# Reshaping a nanobody interface against LiaF

The starting design was a nanobody (VHH) modelled against the strands of LiaF, the cell wall-active antibiotics response protein of Enterococcus cecorum. All structures and effects described here came from computation, not from experiment.

Target sequence, possibly one domain of the protein: MAKKNIIMVQTKEPSEEKEFISKKSYIGTQMIGNEVFEFDDINLTIFVGDSIIDLGNTILPKGKNVIVLRKGFGRTRILVPHGIQIDILHEAFRGEFHFQQYHYSLNAEEVKIHDMKYAESERKIKIISNVIMGDLEVIRV

Starting nanobody: DVQLQASGGGSVQAGGSLRLSCVASQNLSSDWVLGWYRQVPGSQRERVALILDDYIRYAGSVEGRFTISRDNAKNSIYLQMNNLKPEDSAVYYCRAYLGRDYWGQGTQVTVSS

Computed backbone of the complex, before any changes:
């Protein structure tokens, strides 16, 4: 039985100090970015639960913007804007991976997606994900 | 393979209302990312509304005026558009995503002042 736990992240006007988001949850759905916010690197360690990380409302600073996810069980959906270059390193003991045309069923395997224009892009996102059991979907919105 | 049929567009005066409908050729579960996008000629298609399970988001320009909803029994997605403005004039497209993208053919909305 799964309960939804929604983790709302509010950001302020851009500043020199970075905000580091580190959350733990045993059960439920985590949501990040359901309000407009300045993106800061995201580091999530979740035991059990589904996660929605919505970057469609973020102010993405120049440079590499990093999401680190470590999860035991549950699905993660990362909503990314169009036109942003993405680098993904995803490892799962078991689960589906979906990003654009890439669709893989993983069994103790790793997926590495590197957008060809990533290195030259001014604004880009790197996703590093390790999941025991669960799907990862990265969805352009 | 999913087919999406959009309808409900038309011409209205500013301040008026329209309800767009999008019928899918198969059942859409709560796992689908559903949405409405719009496009003015010469511009990029922009997101208007998104619904994923109980997570709903709107573009800032339409928040408070537009409402996205779904009816699973009818395999349908709706966009209720109230207090329409001339800048809302565009072709509106429904989108359904579950691992792959599916788009409706579009329906024209024209709002005259």

Residues are numbered sequentially along each chain, not by an antibody scheme. The binder's CDR2 supplied much of the interface. Its L50 rested against target L79 and V141, its Y55 lay across target M31, N34 and I52 and hydrogen-bonded to target D54, and its own D53 and D54 paired with target K4. In CDR1, D31 formed a salt bridge with target R75, while CDR3 reached target H103, I139 and R140.

Each new design was made from the best one so far, the incumbent, and compared with it.

## D53T and Y55W

The replacements D53T and Y55W were predicted to be damaging, and neither was kept. Threonine removed the charge that had paired with target K4, while tryptophan put a larger ring, without a hydroxyl, where tyrosine had bonded to target D54. The design could not be placed reliably on the target, so either change may have been responsible.

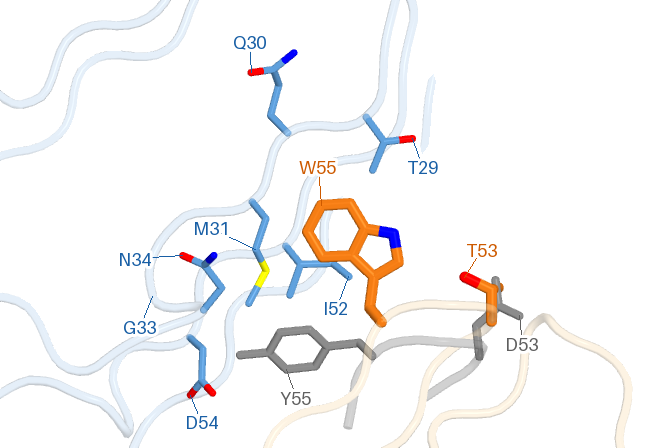
Binder Y55W and D53T near target M31, N34, I52 and D54, with old side chains in gray, new ones in orange and target residues in blue. The close-ups each come from a single predicted structure, whose polar contacts are dashed; the text counts only contacts that most of the models share.

## R95G and L98V

With R95G and L98V in CDR3, computed binding went down, and the starting design remained the incumbent. Binder R95 had hydrogen-bonded to the backbone of target R140, whereas L98 had only grazed target E137. No dependable binding geometry emerged. Glycine may have cost that bond and loosened the loop, but its effect was not isolated.

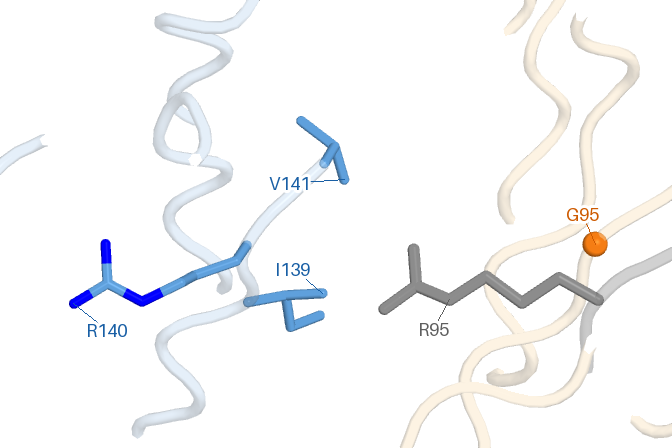
Binder R95G beside target I139, R140 and V141.

## D54Y and Y97N

The design carrying D54Y and Y97N ranked lower and was dropped. Binder D54 had formed a salt bridge with target K4, and Y97 had covered target I139. Tyrosine lacks the charge for the former contact, and asparagine offers little nonpolar surface for the latter, although the model was too uncertain to show either new side chain's contacts.

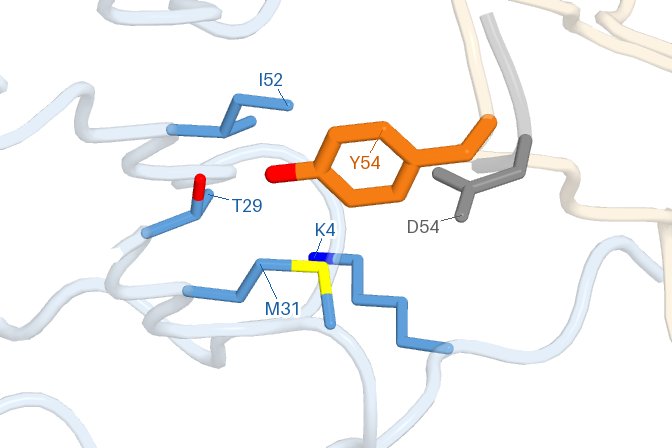
Binder D54Y with target K4, T29, M31 and I52.

## D54E and Y55N

Combining D54E with Y55N was expected to reduce affinity, so the incumbent stood. Glutamate preserved the charge that had faced target K4, but asparagine removed the ring that had spread over target M31 and I52. Lost packing is a plausible cause, though no reliable complex was obtained to support it.

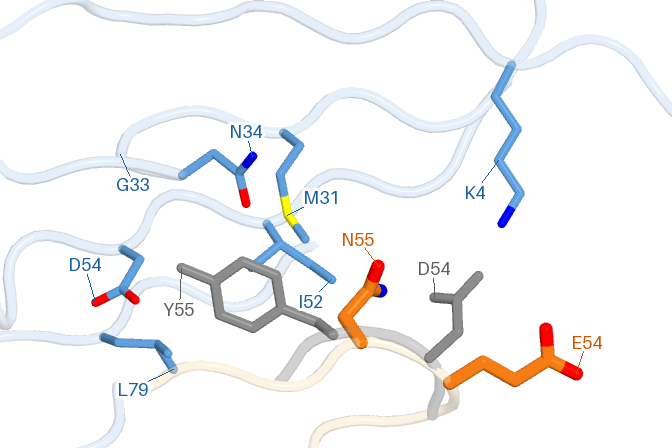
Binder Y55N and D54E with target K4, M31, N34, I52 and D54.

## R95W and Y97F

R95W and Y97F gave a predicted loss and were discarded. Phenylalanine retained a ring like the one that had met target I139, while tryptophan put rigid bulk in place of the flexible arginine that had reached the backbone of target R140. The latter was the more drastic change, but the binder's placement was uncertain and the effects could not be separated.

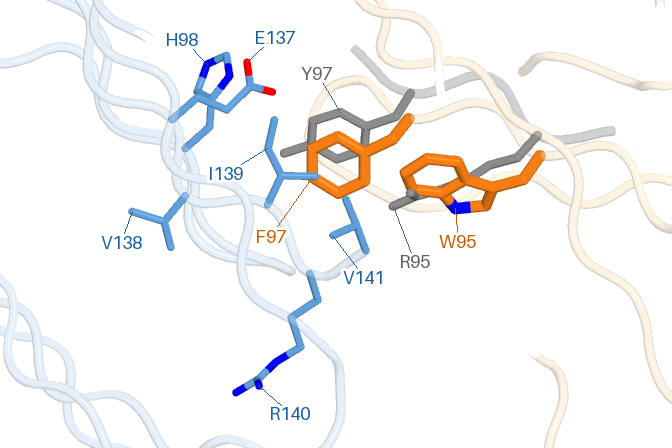
Binder Y97F and R95W near target E137, I139, R140 and V141.

## R57K

The single replacement R57K was predicted to be tolerated, ranking about level with the incumbent, which was retained. Arginine had leaned against target N34 and bonded to its backbone. Lysine instead formed a salt bridge with target D54, while the binder's own D54 lost its bridge to target K4. The gains and losses appear to have cancelled: a new salt bridge need not improve an interface.

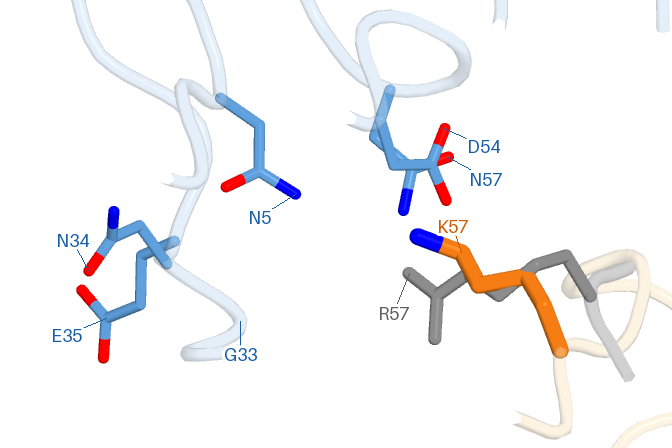
Binder R57K among target N34, E35, D54 and N57.

## L50D and Y55T

Computed binding fell sharply with L50D and Y55T, and both were set aside. Aspartate introduced a charge where leucine had met the nonpolar target residues L79 and V141, and threonine was much shorter than the tyrosine that had reached target M31, I52 and D54. No trustworthy arrangement was found. Burying a charge and shrinking an aromatic contact could both have contributed.

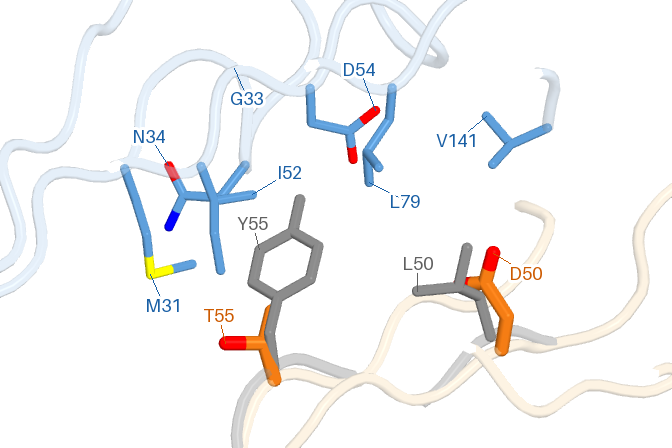
Binder Y55T and L50D, laid onto the earlier design's pose, with target M31, I52, D54, L79 and V141.

## D54G and R57S

D54G and R57S produced a large predicted gain, and this design became the incumbent. Glycine gave up the salt bridge to target K4 and made no lasting contact. Serine exchanged arginine's contacts with target N34 for a hydrogen bond to target D54. Elsewhere, binder D53 paired with target R77, binder R47 bonded to the backbone of target G56, and the backbone of binder Y58 bonded to target N57.

Smaller residues may have let CDR2 settle more favorably against the target, although the credit belongs to the pair.

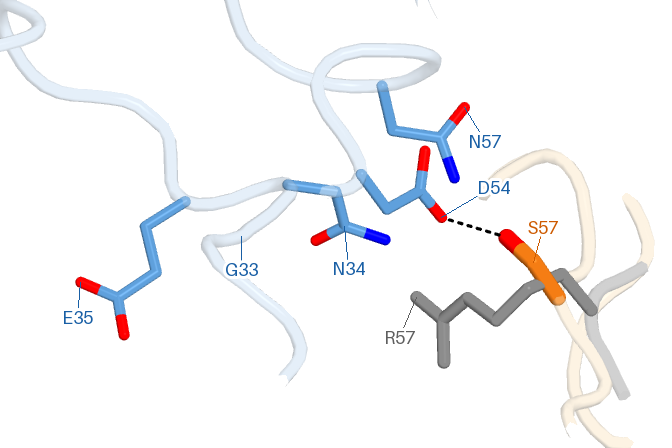
Binder R57S with target N34, D54 and N57.

## L52W and D53R

The design with L52W and D53R ranked far below the new incumbent and was not kept. Binder L52 had nestled against target I52 and R77, and binder D53 had paired with that same arginine. The model gave no credible placement, but tryptophan may have crowded the site, and arginine may have been repelled by target R77.

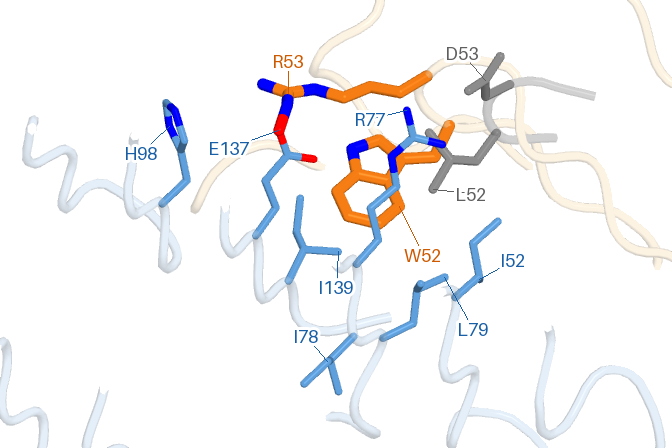
Binder L52W and D53R near target I52, R77, L79 and I139.

## A59S and G99R

A59S together with G99R was expected to enhance affinity, and both were carried forward. Binder position 59 only brushed target N57, before and after. At position 99, glycine had scarcely reached target Q100 and H103, whereas arginine lay against target H98 and H103 and hydrogen-bonded to H98. Binder R47 also traded its bonds to target G56 and N57 for a salt bridge with target D54, and binder Y55 gained contact with target G33.

The long arginine side chain seems the likelier source of the gain, though it was not tested alone.

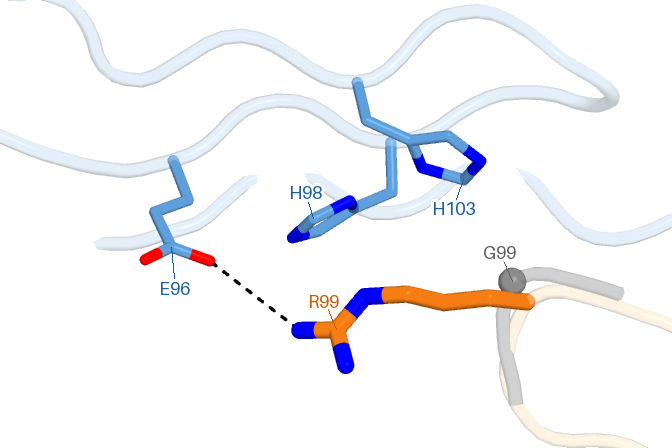
Binder G99R beside target E96, H98 and H103.

## Y55F and R99K

Y55F and R99K were predicted to be severely damaging, leaving the incumbent in place. Phenylalanine kept the ring's packing but lost the hydrogen bonds to target D54 and the backbone of target G33. Lysine kept the positive charge but did not maintain arginine's contacts with target H98 and H103. These conservative changes suggest that the tyrosine hydroxyl, arginine's flat guanidinium group, or both were important.

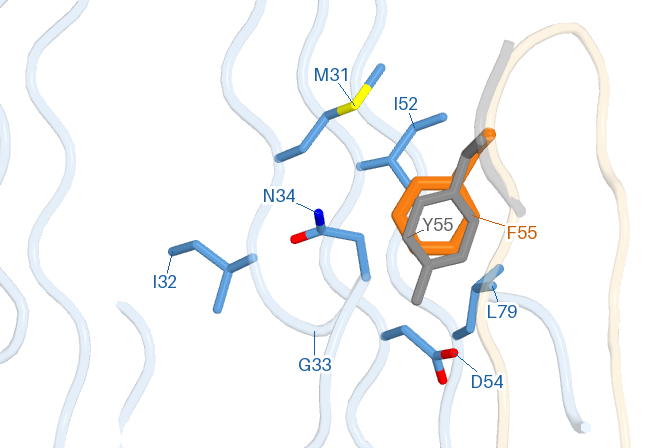
Binder Y55F with target M31, G33, N34, I52 and D54.

## Y55S and R99K

Pairing Y55S with R99K brought a large predicted loss, and the design was rejected. Serine has a hydroxyl, but is probably too short to stand in for tyrosine against target M31, I52 and D54. The complex was poorly defined, and the arginine that had engaged target H98 and H103 was again absent, so serine's share remained unknown.

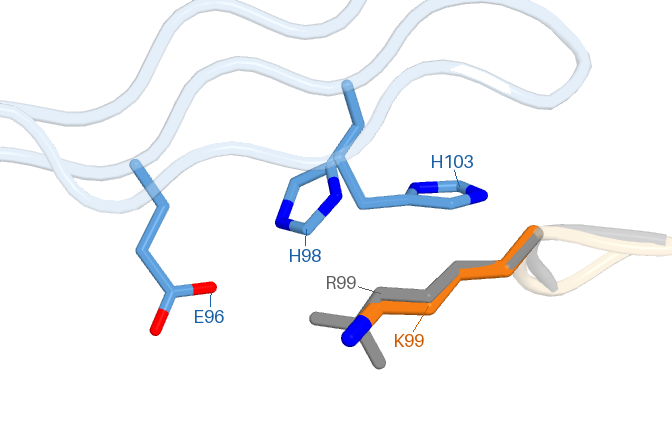
Binder R99K, laid onto the earlier design's pose, with target E96, H98 and H103.

## Y55I and R99Q

With Y55I and R99Q, computed binding dropped steeply, and the incumbent was unchanged. Isoleucine offered nonpolar surface but could not reproduce the hydrogen bond to target D54. Glutamine could donate hydrogen bonds but lacked the reach and charge that arginine had presented to the target histidines. Both explanations are inferences, since the new contacts could not be established.

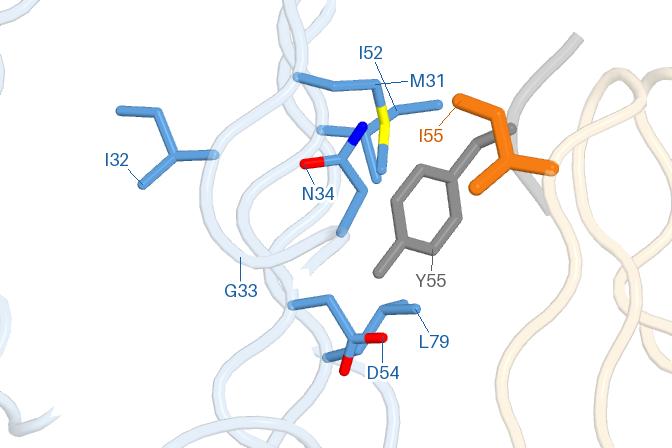
Binder Y55I near target M31, G33, I52 and D54.

## S30E and S57D

S30E and S57D were expected to reduce affinity greatly, and neither was adopted. Binder S30 had only skimmed target R77, and glutamate found no stable partner. Binder S57 had hydrogen-bonded to target D54; aspartate bonded to target N57 instead and brought its negative charge close to target D54. Binder R47 lost its salt bridge to that residue, and binder Y55 lost contact with target G33. Repulsion between the carboxylates is the most evident explanation, although S30E may have contributed.

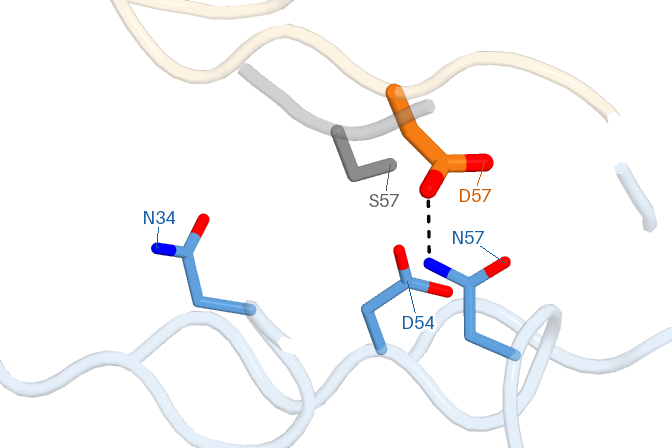
Binder S57D beside target N34, D54 and N57.

## L50F

L50F alone was predicted to be advantageous and was kept. Like leucine, phenylalanine sat against target L79 and V141, and its larger ring probably covered this nonpolar patch more fully. Binder D31 gained a salt bridge with target R77, and binder R47 returned to target G56 and N57, giving up its bridge to target D54. Binder Y55 lost its contacts with target G33. The gain belongs to this replacement, but may reflect those rearrangements as well as local packing.

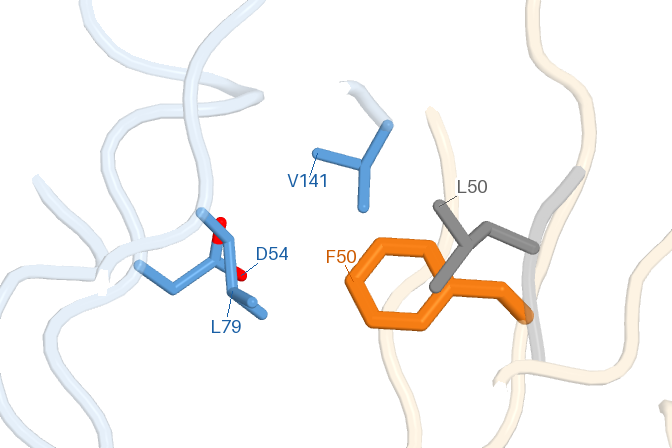
Binder L50F with target D54, L79 and V141.

## The design with L50F, D54G, R57S, A59S and G99R

The best design overall combined these replacements. It ranked far higher than the start, and its interface was modelled with confidence.

Final nanobody: DVQLQASGGGSVQAGGSLRLSCVASQNLSSDWVLGWYRQVPGSQRERVAFILDGYISYSGSVEGRFTISRDNAKNSIYLQMNNLKPEDSAVYYCRAYLRRDYWGQGTQVTVSS

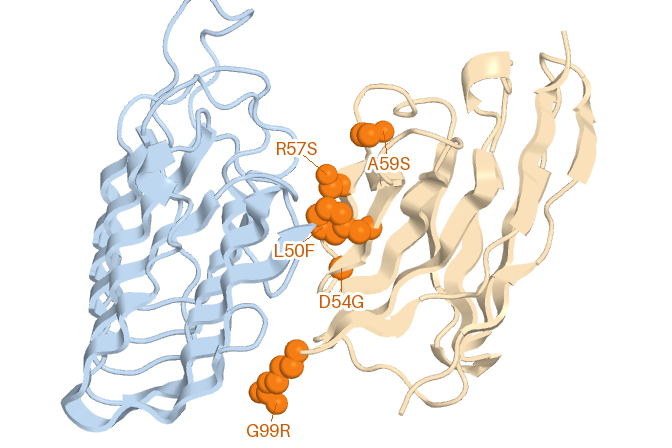
The whole final complex, with the target in pale blue, the binder in pale orange and the side chains that differ from the start as orange spheres.

## What LiaF wants from a binder

The predictions favor nonpolar cover for the target's strands. Binder F50 and L52 met the surface formed by target I52, L79 and V141, with phenylalanine preferred to leucine at position 50. Binder V33 and Y97 extended that cover to target I139, and framework Y37 and R47 flanked target V141.

They also favor particular polar groups. Tyrosine at binder position 55 combined packing with a hydrogen bond to target D54, and every design replacing it ranked lower, though always with another change. Small residues at binder positions 54 and 57 did well together, with serine also bonding to target D54. Acidic binder D31 and D53 complemented the target's R75 and R77 patch. In CDR3, R95 bonded to the backbone of target R140, while R99 engaged target H98 and H103 and, in the final model, E96.

The paired replacements suggest avoiding a charge at binder position 50, great bulk at 52 or 95, a positive residue facing target R77, and a negative one facing target D54. Even conservative changes at binder Y55 and R99, made together, carried a large predicted cost.